Engineer: The target is a Burkholderiales protein containing a copper/zinc superoxide dismutase domain. Its sequence is: MPDAESAVAVLRTADGREAGKVTLVEVPSGVRLVVEATGLTPGQHGFHIHTNGACEAAPDATTGKSVAFGAAGGHFDPHATKHHGAPGDAPTHSHAGELPNLVADANGRATLQYVNAHVTLAPGPGSVAGRSLIVHADPDDYTTNPAGNSGPRVLCGRIEVAGAK

The starting minibinder, 68 residues long, is: QMSEEEKLVRLLNVLEFQGEGMSADELERKLEELKRKAEKFENSKKARMFRVSLRQIEQQLADKRARQ

The two are predicted to dock like this:
Amino acid sequence: MPDAESAVAVLRTADGREAGKVTLVEVPSGVRLVVEATGLTPGQHGFHIHTNGACEAAPDATTGKSVAFGAAGGHFDPHATKHHGAPGDAPTHSHAGELPNLVADANGRATLQYVNAHVTLAPGPGSVAGRSLIVHADPDDYTTNPAGNSGPRVLCGRIEVAGAK
Amino acid sequence: QMSEEEKLVRLLNVLEFQGEGMSADELERKLEELKRKAEKFENSKKARMFRVSLRQIEQQLADKRARQ
């Protein structure tokens, strides 16, 4: 009986067009994400939990130039590992916010179900409540710091817990 | 012309899409086939991508068997 805490993130383009939805449910083994996205170029796209629950354009911390969804900050890294890796790596070795690439079909539609064992929706240092989800233009290579060489941010959504507004 | 690595990426992407609609036995058979193909590329720059895709499909299979 899934009576655990839940959340929704509506994924939007930089110009505000809705292009997907992510449902998050806390389960015994972590947080389960169910993703539906559209309008993506075919192939794999980097997909991550980012620290700040803000989707506005903002200066990139490295270059100082305004980028789409810059306000979301970097990948969620509550253990301060400072290392990008693959989903399922030990939480002390890589960012907790790492997720599998979304895979878009020829029509630009992507789906994903995944349980991230390193985060919670309940309060605490690993909580993703009120943070953001970002889809990138290019594949995450699961190796390169800080973002897997996944390119520009193309979709963003704030993680809104049930009853929060 | 598509390299063997690129062909494998496409096969994994397709199985990840189609796996939800397959029986557990069919998904398992196709997954094992793609695992064998991926062994050839353990030193590839794409090796981590292959492993993550295979793990996602393994999880789909486990979820299907748990619902039976």

How does it sit on the target?

Analyst: Its placement is too uncertain to describe. All structures and binding effects here are computed predictions, not laboratory measurements.

Engineer: What does Val52→Met do in the binder's third helix?

Analyst: The mutant ranks worse. Neither version docks reliably, so contacts cannot explain why the longer side chain fares poorly. The start remains the running best.

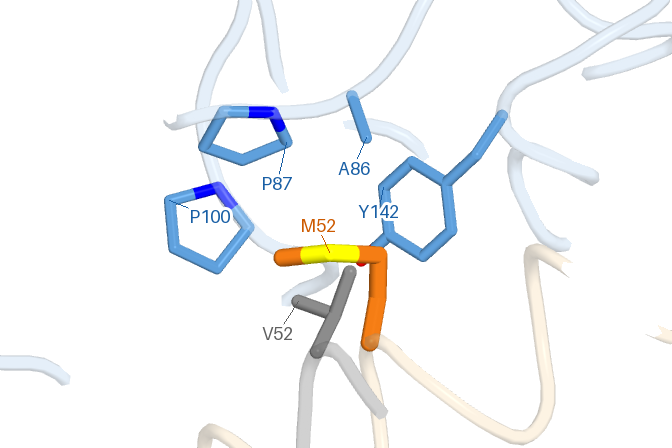
Val52→Met, with the old side chain gray, the new one orange, and target Ala86, Pro87, Pro100 and Tyr142 blue. Throughout, dashed lines are the polar contacts of just the one model drawn; the description keeps to bonds found in a majority of the models.

Engineer: How about Glu20→Lys in the first helix?

Analyst: The predicted effect is positive, and Lys20 joins the running best. The binder now takes a defined position, with the lysine grazing Thr111 on a target strand. The charge reversal may help, though so faint a contact explains little.

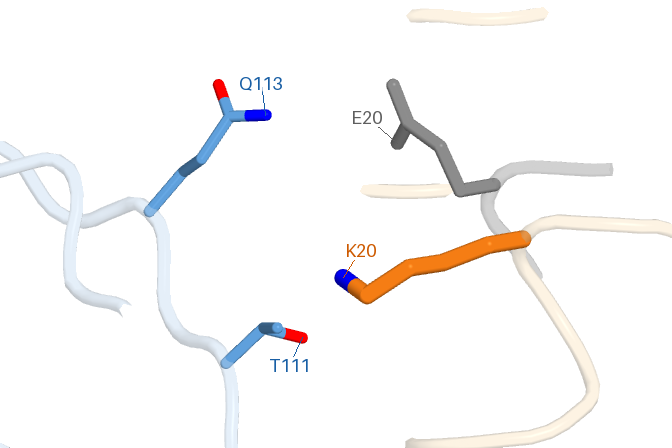
Glu20→Lys with target Thr111 and Gln113.

Engineer: And Arg51→Lys in the third helix?

Analyst: It ranks about the same, so Arg51 stays. Arginine only brushes target Ala86 and lysine finds no lasting partner, leaving little at stake.

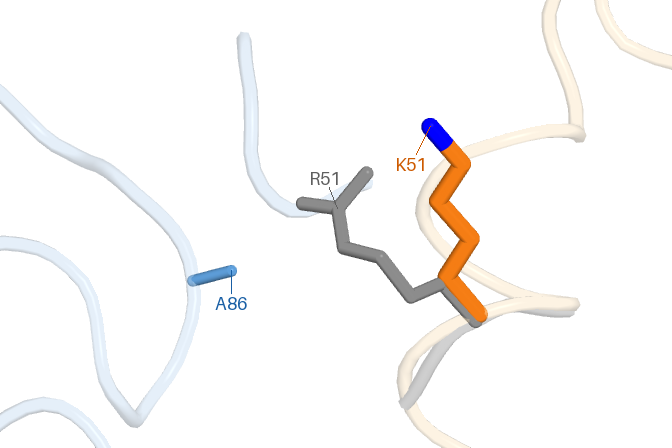
Arg51→Lys with target Ala86.

Engineer: What about Arg48→Gly together with Met49→Ile, in that same helix?

Analyst: The modelled interface improves, and both are carried forward. Arg48 forms a salt bridge with target Asp89, lies against target Tyr142 and hydrogen-bonds to its backbone. Glycine gives that up, merely skimming target Asp141 and Tyr142, while isoleucine rests against those residues as methionine does. A stiffer, branched side chain may suit this loop, but neither replacement can be credited alone.

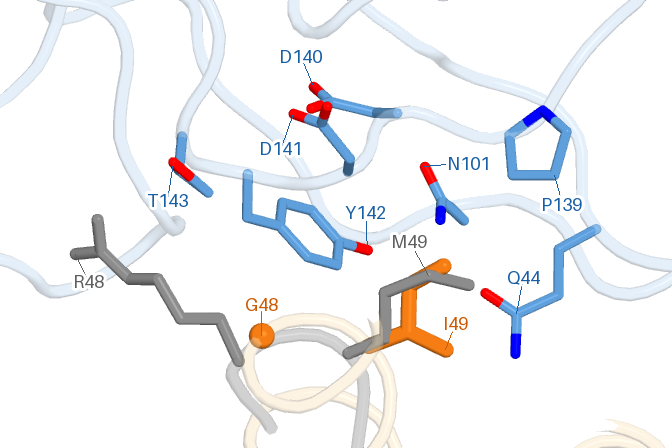
Arg48→Gly and Met49→Ile with target Gln44, Asn101 and Pro139 through Thr143.

Engineer: What happens with Asn13→Ser in the first helix?

Analyst: Predicted affinity decreases. Asparagine hydrogen-bonds to target Gln44 and leans on target Val103. Serine keeps the bond but seems too short to reach the valine, so Asn13 stays.

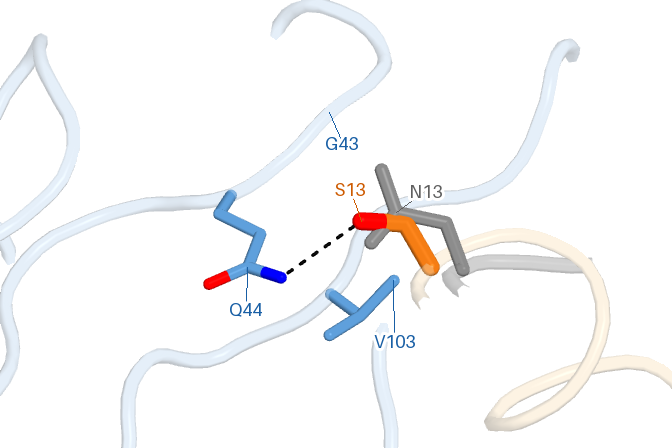
Asn13→Ser with target Gly43, Gln44 and Val103.

Engineer: Back in the third helix, how does Ile49→Val fare?

Analyst: It ranks far worse than the running best. Valine still meets target Tyr142 but loses target Asp141. Both side chains branch next to the backbone, so the reach of isoleucine's extra carbon probably matters.

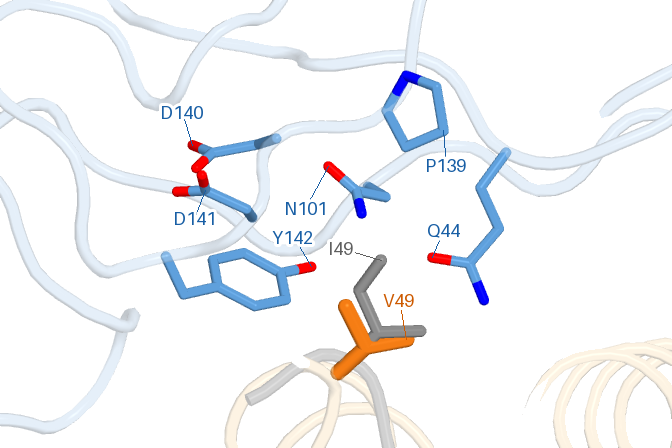
Ile49→Val with target Gln44, Asn101 and Pro139 through Tyr142.

Engineer: And Ile49→Leu?

Analyst: The predicted effect is strongly negative. Leucine keeps target Tyr142 but trades Asp141 for Gln44, while binder Glu16 gains contact with target Val103. Leucine and isoleucine are the same size, which suggests that shape matters too. Ile49 stays.

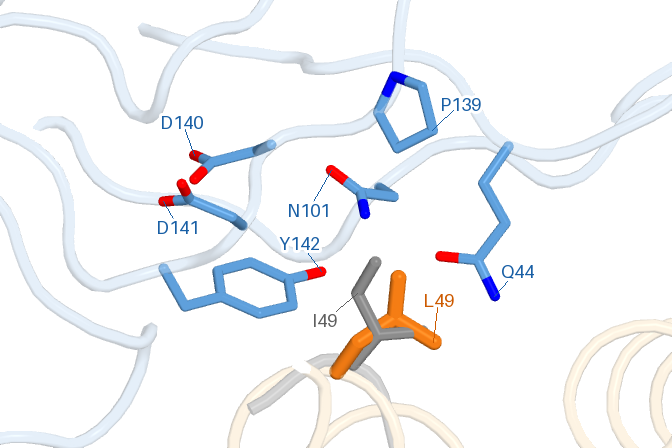
Ile49→Leu with target Gln44, Asn101 and Pro139 through Tyr142.

Engineer: Suppose Ile49→Met is paired with Val52→Trp.

Analyst: The modelled interface deteriorates sharply, and neither is kept. Methionine only grazes target Asp141, Tyr142 and Thr143. Tryptophan retains valine's contacts with target Pro87, Pro100 and Tyr142 and adds Tyr114, but the binder shifts. Its backbone at Lys45 and Gly48 now hydrogen-bonds to target Thr143, and its Arg55 meets target Gly88. Meanwhile, binder Asn13 loses target Gln44 and Val103, and binder Phe17 loses target Asp105. The bulky ring may pry the first helix away, although the replacements' effects cannot be separated.

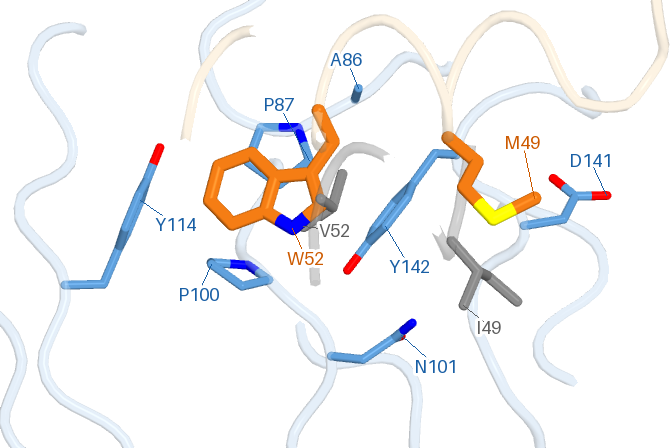
Ile49→Met and Val52→Trp with target residues including Pro87, Pro100, Tyr114, Asp141 and Tyr142.

Engineer: What does Asn13→Tyr do?

Analyst: This mutant ranks far worse and is set aside. With asparagine, the binder engages target Gln44 and Val103; with tyrosine, it has no dependable placement. The aromatic ring may be too large for that space.

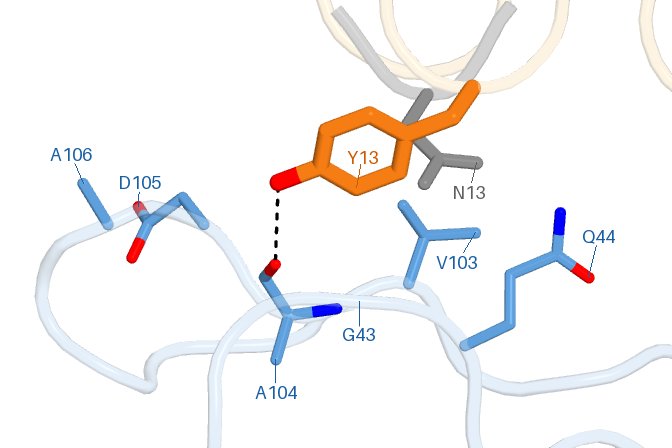
Asn13→Tyr with target Gly43, Gln44 and Val103 through Ala106.

Engineer: And Asn13→Thr?

Analyst: The predicted effect is negative, so Asn13 remains. Threonine preserves the hydrogen bond to target Gln44 and nestles against Gly43 and Gln44, but loses target Val103, which binder Glu16 picks up. Of the residues tried here, only asparagine appears shaped to span both target loops.

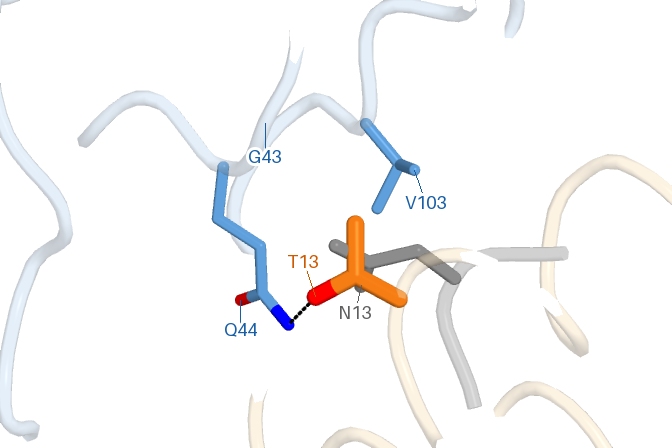
Asn13→Thr with target Gly43, Gln44 and Val103.

Engineer: One turn along the first helix, what about Phe17→Ile?

Analyst: Predicted affinity increases greatly, making this mutant the running best. Phenylalanine lies against target Asp105 alone, whereas isoleucine also reaches target Val103. Its compact, branched hydrocarbon plausibly fits the valine better than a flat ring does.

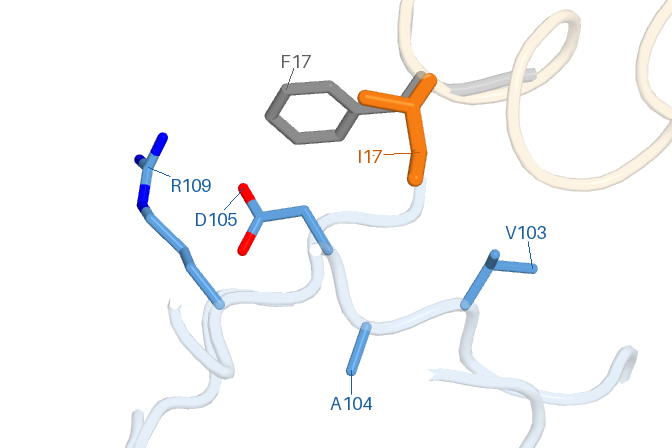
Phe17→Ile with target Val103, Ala104, Asp105 and Arg109.

Engineer: How does Ser53→Asp fare in the third helix?

Analyst: It ranks far worse, and Ser53 stays. Both residues hydrogen-bond to target Gln44, so the contacts do not explain the drop. One possibility is the cost of partly burying a negative charge.

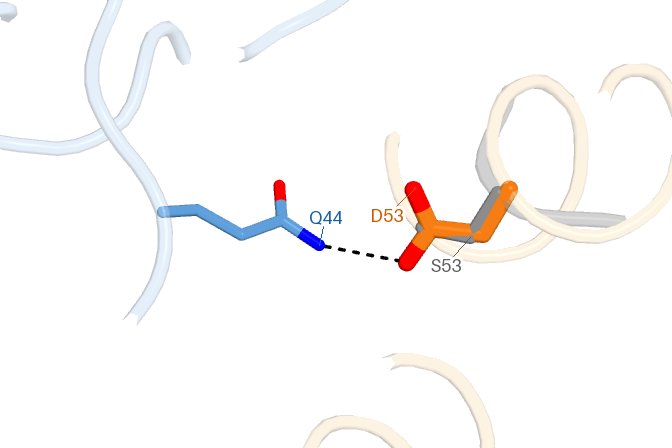
Ser53→Asp with target Gln44.

Engineer: What does Arg51→Lys do on the present running best?

Analyst: Predicted affinity is essentially unchanged, and Arg51 is retained. Arginine now forms a salt bridge with target Asp89, and lysine forms one too. Either positive side chain seems adequate.

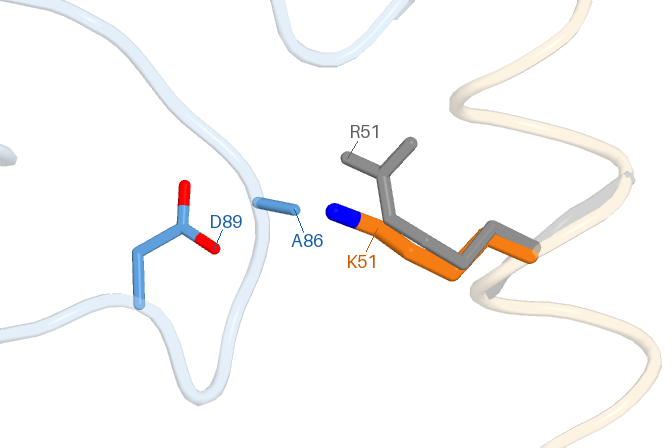
Arg51→Lys with target Ala86 and Asp89.

Engineer: What about Lys20→Asn in the first helix with Ile49→Tyr in the third?

Analyst: Together their predicted effect is strongly negative, so both are dropped. In the running best, Lys20 hydrogen-bonds to the backbone and side chain of target Thr111, and Ile49 sits against target Asp141 and Tyr142. The mutant cannot be placed with confidence. Asparagine may be too short or tyrosine too bulky, but the pair leaves that unresolved.

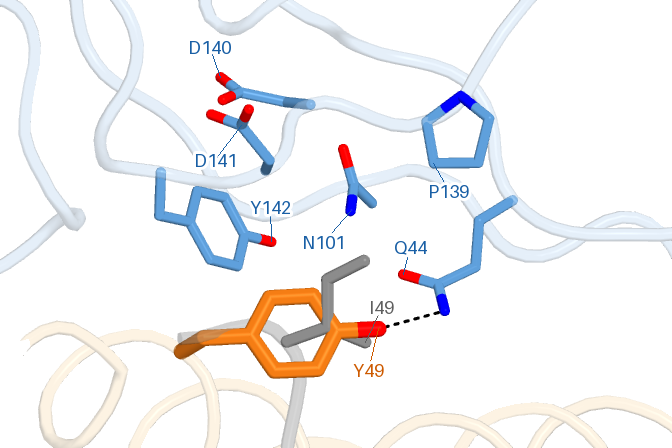
Ile49→Tyr with target Gln44, Asn101 and Pro139 through Tyr142.

Engineer: And Glu16→Arg in the first helix?

Analyst: The ranking hardly moves, so Glu16 stays. Glutamate just brushes target Val103, while arginine settles against it and hydrogen-bonds to the backbone of target Asn101. The added contacts bring no clear predicted gain, perhaps because restraining a flexible side chain has its own cost.

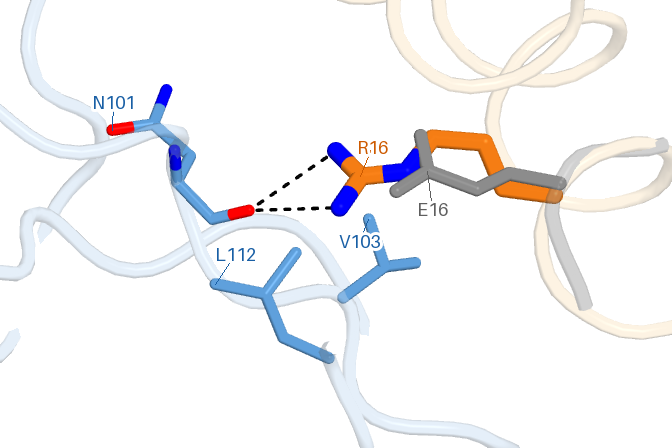
Glu16→Arg with target Asn101, Val103 and Leu112.

Engineer: What happens with Arg55→Lys and Gln56→Ser in the third helix?

Analyst: The modelled interface deteriorates severely, and neither is kept. Arg55 hydrogen-bonds to the backbone of target Pro87, and Gln56 rests on target Pro100. With both shortened, the binder's position becomes uncertain. Lost reach is a plausible cause, though either replacement could be responsible.

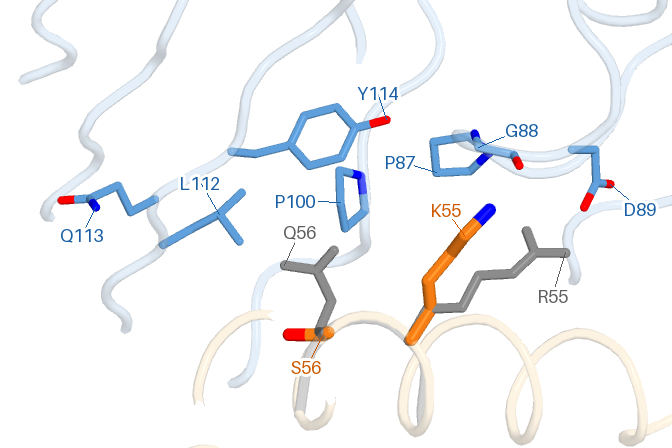
Arg55→Lys and Gln56→Ser, laid onto the earlier design's pose, with target residues including Pro87, Gly88, Asp89 and Pro100.

Engineer: Which design is best overall?

Analyst: The one carrying Phe17→Ile, Glu20→Lys, Arg48→Gly and Met49→Ile. It ranks far better than the start and has a confidently predicted interface. Its sequence is: QMSEEEKLVRLLNVLEIQGKGMSADELERKLEELKRKAEKFENSKKAGIFRVSLRQIEQQLADKRARQ

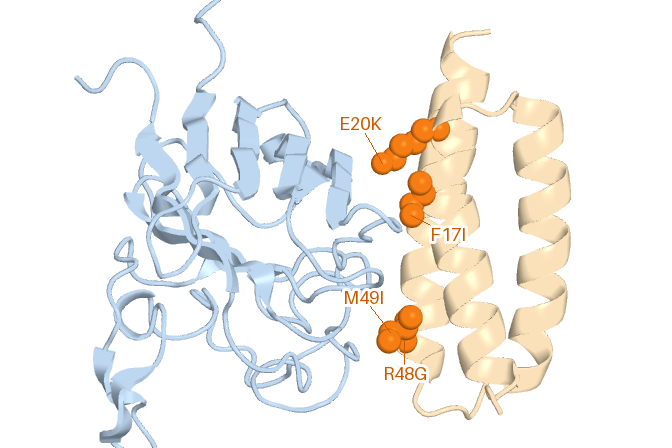
The whole final complex, with the target pale blue, the binder pale orange and side chains that differ from the start as orange spheres.

Engineer: So what does this target want from a binder?

Analyst: The predictions favor closely fitting side chains on two helices, set against a site made mostly of loops. On the binder's first helix, that means a small amide, Asn13, spanning target Gln44 and Val103; a branched hydrophobic residue, Ile17, against target Val103 and Asp105; and a long hydrogen-bond donor, Lys20, reaching target Thr111.

On the third helix, they favor the particular shape of Ile49 against target Asp141 and Tyr142, compact Val52 among target Pro87, Pro100 and Tyr142, and small, neutral Ser53 bonding to target Gln44. Arginine or lysine at binder position 51 pairs with target Asp89. The long binder residues Arg55 and Gln56 reach target Pro87 and Pro100, though the evidence covers them only as a pair.

In the binder, the predictions argue against aromatic rings at 13 and 17, shorter side chains at 13, valine or leucine at 49, aspartate at 53 and, more tentatively, extra bulk at 52. At this site, fit appears to matter more than added contacts.